Student: The target is the helical bundle domain of an Emergomyces subtelomeric hrmA-associated cluster protein (AFUB-079030/YDR124W-like): MWPERHNGSPIENPAHFLFENVDDELKGKIDEHLEGFNHIVGSDKFKEITIIHVETIDRYLSHYDIDVLELDRYRGPDENQSKWWPNKFRDARPKDLYKPELSIINTYIFLQVLRTHGIPVAELRDQTKKIVQSMDDEDMAIIEDAYERRSQAEAFEKEMKKKAAALDDLERMALDQQPGRSH

The starting minibinder is: MSVLEKLEKLIKKLKKSKDPITIIKILKKIYILLADGNNKFYVGETKKIKKIVKIADKGFNKMVKKYQ

Predicted structure:
């Protein structure tokens, strides 16, 4: 399933090279997602899910620049892959990805792409719902766990930003209540 | 310096600060860093992150009470 770790002694996980500013905590999150997805790379449905993830992201990112959208036109005329595709990842259409590559690109999507571009994971989850529900329970649980973990991270990020914004208001109130004037 | 180390440094500064405006500014930095650095934490499972959030929330609630 993960051929480079199976019988070899790989020092580094190759997925780590796709990410910017990787530290030990991000490495751990990358490894956790890969481990989960690697259990389902044998499912025919996981490639279909991956295609839908990529197409959904491309559609989301290109909506405001084009009056008429078709999925084949999200990519530039000279590209086989999406504009957000990692530079060090094989230039291929999602349908042509090998099984280990499916787990790697999905890990990159969940940990980097959705956050970088402000794409709610619900956009992906909604588009794959029927396929995910058709999976056996064990495989479904793996993909649903990935959606839920990203959704929880989104909620946490939103809550922290909300508190920061509230503190902007409190700072203004504190400045207004200072003795003296001429602020 | 890692995101966690930056947060711990800010927590130290927060505990030493008495000026309310300084406290508010430090709390803003902590919450922004928690939001921006979240992709580098295990969500809801890191004991140190939970502790930092608790300390920041106590400071936040104090400032709300002081100025509301």

Where do they meet?

Tutor: Mainly along the target helix from Ala153 to Gln177. The binder's second and third helices lie against its Phe156, Met160 and Leu167, while the loop between them reaches target Lys29 and Arg115. All structures and outcomes here are computed, so they are informed guesses rather than measurements.

Student: What do K28R and Y42G do to the starting design?

Tutor: The mutant outperforms it in silico and becomes the baseline. Arg28, in the second helix, keeps lysine's salt bridges to target Asp168 and Glu171 and adds packing on Ala164. Gly42 gives up the loop tyrosine's contacts with target Gly28, Lys29 and Glu32. Either mutation could be responsible.

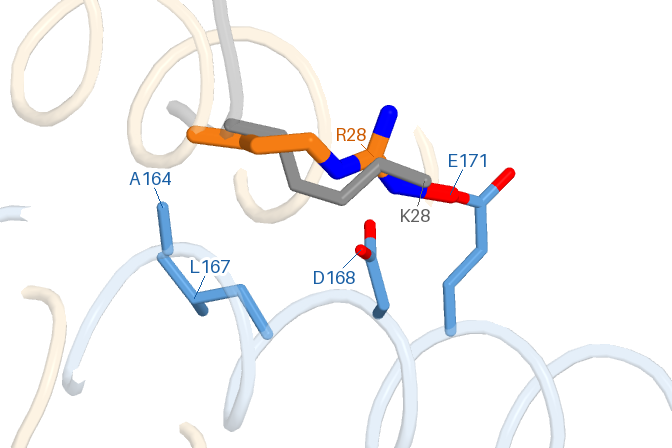
K28R beside target Ala164, Leu167, Asp168 and Glu171, with the old side chain gray, the new one orange and the target blue. These views use one predicted model apiece and draw its polar contacts as dashes; a bond that most other predictions lack is treated as absent in the text.

Student: And I21T with E45D?

Tutor: The pair scores level with the baseline, which stays. Thr21 only grazes target Ala174 and Leu175, where isoleucine packs, so this edge seems forgiving. Asp45, like glutamate, leaves a negative charge near target Glu25.

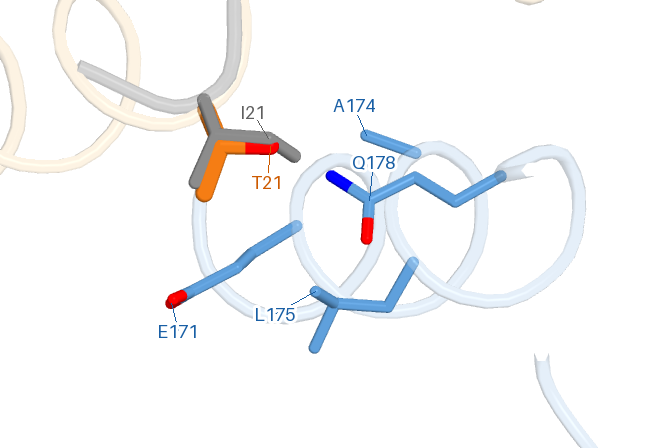
I21T with target Glu171, Ala174, Leu175 and Gln178.

Student: What about I24L and F60M?

Tutor: The modelled interface is about as good as before. Leu24 loses target Leu167 but holds Leu170 and Glu171. Met60, in the third helix, loses Ala166 but holds Lys163 and Leu167. Both remain hydrophobic, which may suffice.

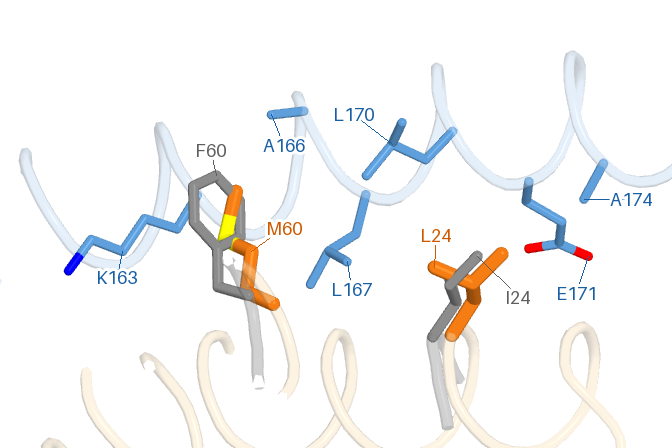
I24L and F60M with target Lys163, Ala166, Leu167, Leu170, Glu171 and Ala174.

Student: How do L27A and Y31G fare?

Tutor: The mutant scores far below the baseline. Ala27 still touches target Leu167, but Tyr31's ring spans Met160, Lys163, Ala164 and Leu167, whereas glycine just brushes Met160. Losing that cover is the likelier cause, and glycine may also loosen the helix.

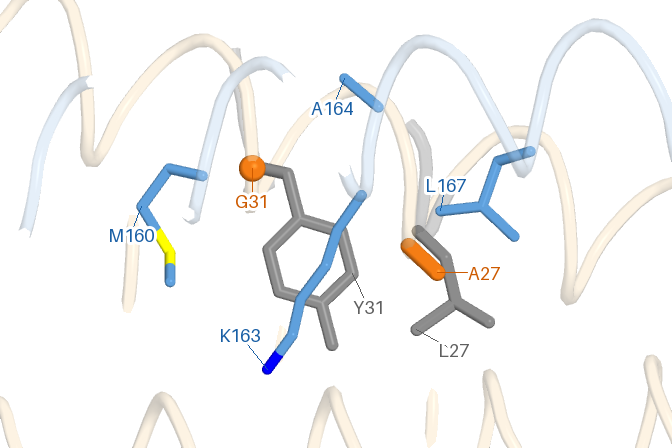
Y31G and L27A with target Met160, Lys163, Ala164 and Leu167.

Student: Take L27R, R28W, A35D and Y67L.

Tutor: They underperform badly in silico. The model cannot place this binder reliably, so its new contacts are unknown. Plausible problems are a charge against target Leu167, the loss of Arg28's salt bridges, and Asp35 near acidic target Glu157. Tyr67's packing on target Ala174 and Gln177 is also at stake.

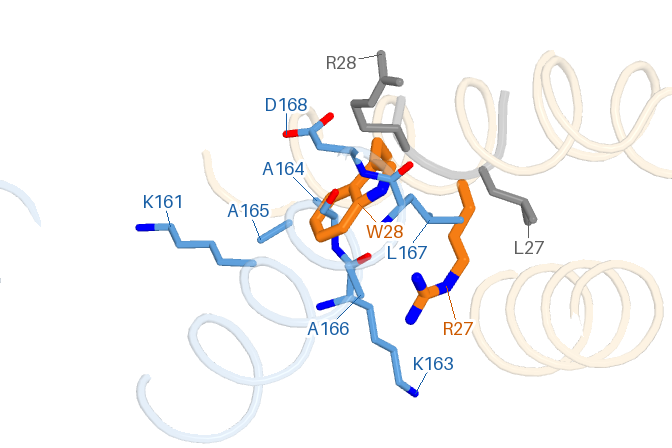
R28W and L27R, laid onto the baseline's pose, with target Lys161 and Lys163 through Asp168.

Student: What happens with K25E and F60V?

Tutor: Predicted binding hardly changes, although binder Glu25 now sits near the like charge of target Glu171. Val60 keeps only target Leu167 of phenylalanine's three partners. Binder Met63 and Val64 pick up target Leu170, perhaps compensating.

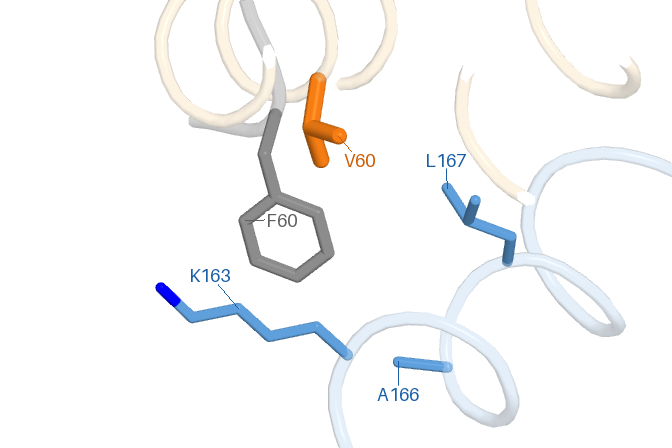
F60V with target Lys163, Ala166 and Leu167.

Student: And I21L, R28S, V43I and D57I?

Tutor: This mutant is predicted to bind more weakly. Ser28 loses the salt bridges to target Asp168 and Glu171, and Ile57 loses the one to Lys163. Leu21 still packs on target Leu175, and position 43 has no stable contact either way. The missing charge pairs probably matter most.

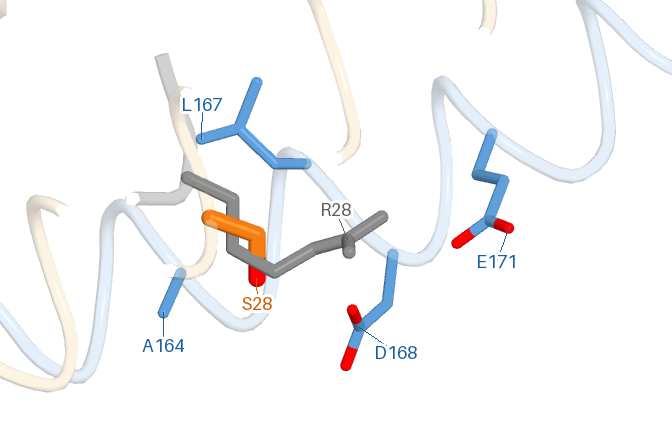
R28S with target Ala164, Leu167, Asp168 and Glu171.

Student: What of V3T and N39H?

Tutor: The modelled interface improves, and both carry forward. His39, in the loop, keeps asparagine's packing on target Arg115 and adds a hydrogen bond. Neighbouring Lys40 gains a salt bridge with target Asp23, though two backbone hydrogen bonds disappear elsewhere. Position 3 has no lasting contact before or after, so histidine is the likelier contributor.

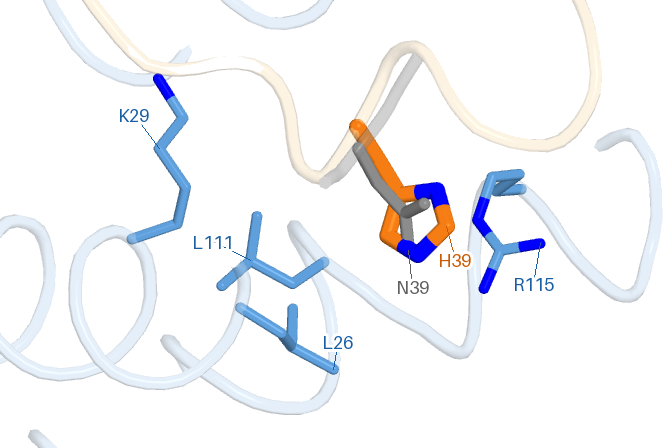
N39H with target Leu26, Lys29, Leu111 and Arg115.

Student: How about P20V with F60M?

Tutor: They score about the same as the baseline, so neither is kept. Val20 makes only a glancing contact with target Ala174, where proline has none. Met60 again holds target Lys163 and Leu167 without Ala166, suggesting a ring is optional here.

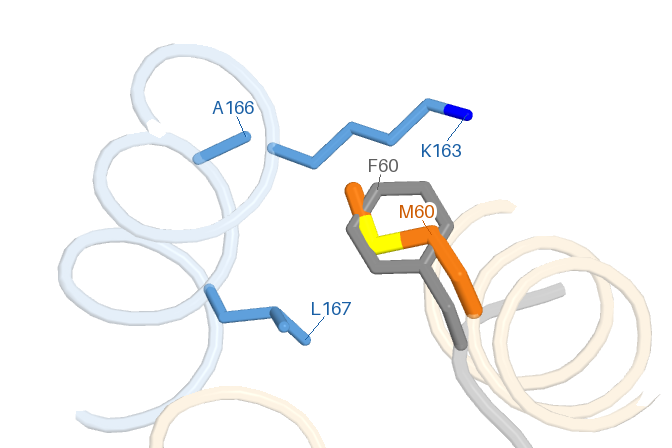
F60M with target Lys163, Ala166 and Leu167.

Student: What do A35I, N38L, F60E and Y67R give?

Tutor: The modelled interface deteriorates sharply. Ile35 and Leu38 both lose target Glu157, though they still pack nearby. Glu60 brings charge to a hydrophobic spot and loses target Leu167 and Lys163. Arg67 keeps Met173 but not Ala174 or Gln177. The blame cannot be divided among them.

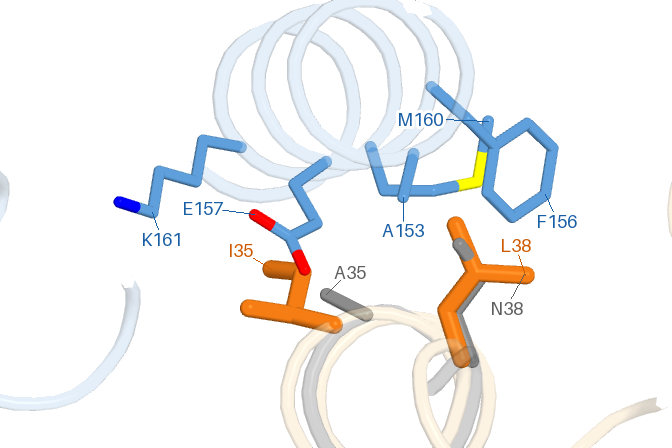
A35I and N38L with target Ala153, Phe156, Glu157, Met160 and Lys161.

Student: And I21P, R28K, F41L and E45D?

Tutor: In silico, it is a draw. Lys28 loses target Ala164 but preserves both salt bridges, so either positive side chain seems to serve. Pro21 loosens the packing around target Ala174, Leu41 skims target Lys29 as phenylalanine does, and Asp45 is no longer close to target Glu25.

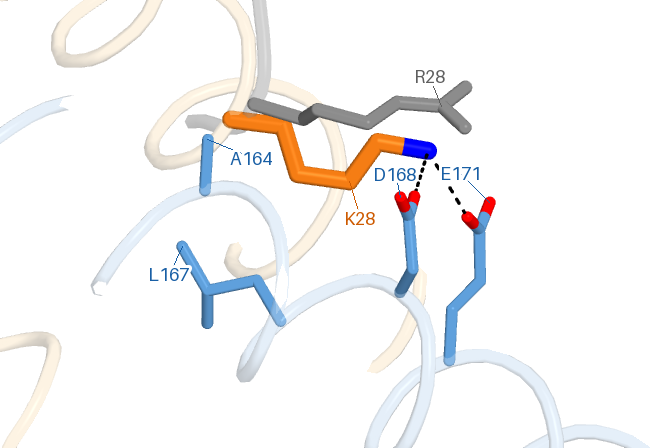
R28K with target Ala164, Leu167, Asp168 and Glu171.

Student: What about S2T, T3F, K13E and N38T?

Tutor: The mutant is predicted to bind more tightly, and all four join the baseline. Thr38 retains packing on target Phe156 and Glu157 and adds a hydrogen bond to Glu157. Phe3's backbone bonds to target Asp23, Thr2 brushes the same region, and Glu13 makes no stable contact. Binder His39 also gains target Leu26 and Leu111, and Phe41 gains Phe156. The benefit may be shared between the loop and the N-terminus.

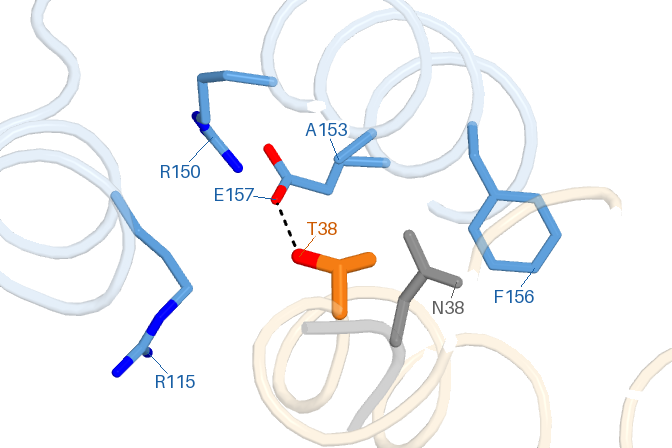
N38T with target Arg115, Arg150, Ala153, Phe156 and Glu157.

Student: How do T2R, L34Y, K40Y and Y67V compare?

Tutor: They score well below the baseline, a large drop. Tyr40 keeps target Leu26 but forfeits the salt bridge to Asp23, and Arg2 loses threonine's faint contacts nearby. Tyr34 touches target Phe156 and Met160 just as leucine does, and Val67 actually gains partners, including Leu170. The lost salt bridge is a suspect, but the contacts don't explain so large a fall.

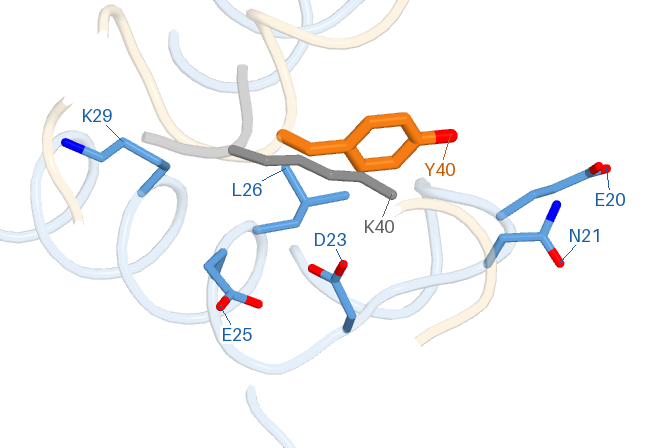
K40Y with target Glu20, Asn21, Asp23, Glu25, Leu26 and Lys29.

Student: And Y31V, L34V, D36W and G42W?

Tutor: Predicted binding is much weaker. Val34 loses target Phe156. Val31 keeps all of tyrosine's partners, though it presumably covers them less fully, and valine suits helices poorly. Trp36 loses a faint contact with target Arg115, while Trp42, like glycine, only skims Lys29. Thinner central packing is a possible cause.

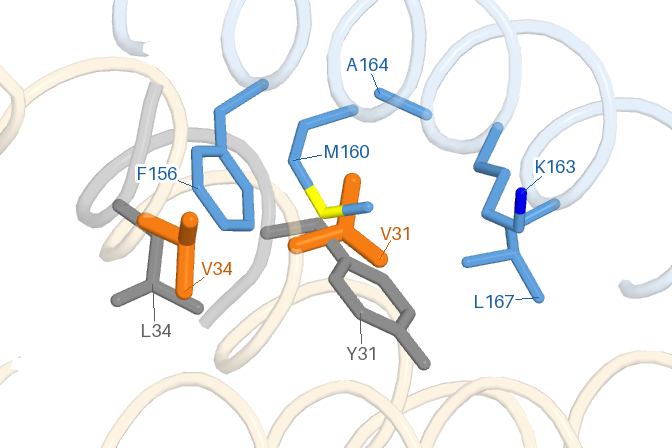
Y31V and L34V with target Phe156, Met160, Lys163, Ala164 and Leu167.

Student: What about R28H with A35M?

Tutor: The mutant neither outperforms nor underperforms in silico, so the baseline stands. His28 keeps target Ala164 and Leu167 and swaps the Asp168 salt bridge for a hydrogen bond. Met35 extends alanine's contact with target Lys161 to Glu157 and Met160, with no net benefit for the pair.

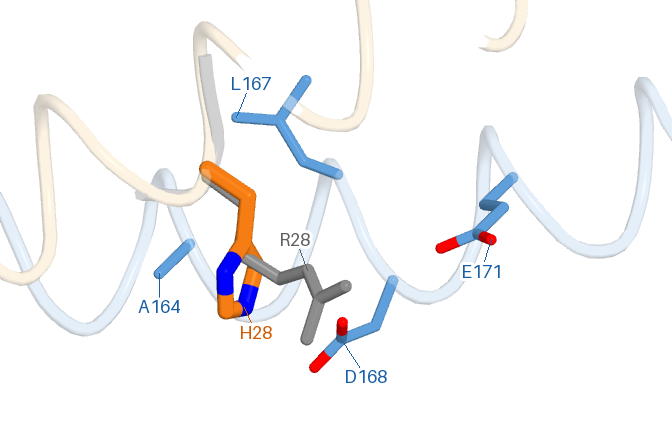
R28H with target Ala164, Leu167, Asp168 and Glu171.

Student: Which design is best overall?

Tutor: The one carrying S2T, V3F, K13E, K28R, N38T, N39H and Y42G. It scores far above the start, with a confidently predicted interface: MTFLEKLEKLIKELKKSKDPITIIKILRKIYILLADGTHKFGVGETKKIKKIVKIADKGFNKMVKKYQ

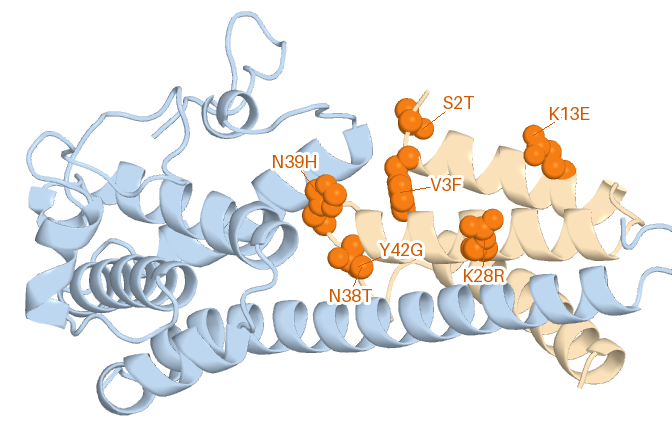
The final complex, with the target pale blue, the binder pale orange and side chains that differ from the start as orange spheres.

Student: So what does this target want?

Tutor: The predictions favor substantial hydrophobic side chains along its Phe156, Met160 and Leu167, supplied by binder Leu34, Tyr31, Leu27 and Ile24. Binder position 60 accepts phenylalanine, methionine or valine, and position 21 is permissive.

Around that core they favor matched polar partners: arginine, lysine or histidine at binder position 28 for target Asp168, Asp57 for target Lys163, and Lys40 for target Asp23. In the binder's loop, the best design has Thr38 hydrogen-bonding to target Glu157 and His39 to Arg115.

They disfavor shrinking binder Tyr31 or Leu34, putting charge against target Leu167, removing those polar partners, and replacing binder Tyr67. Each of these warnings comes from combined mutations, so none is established for a single residue.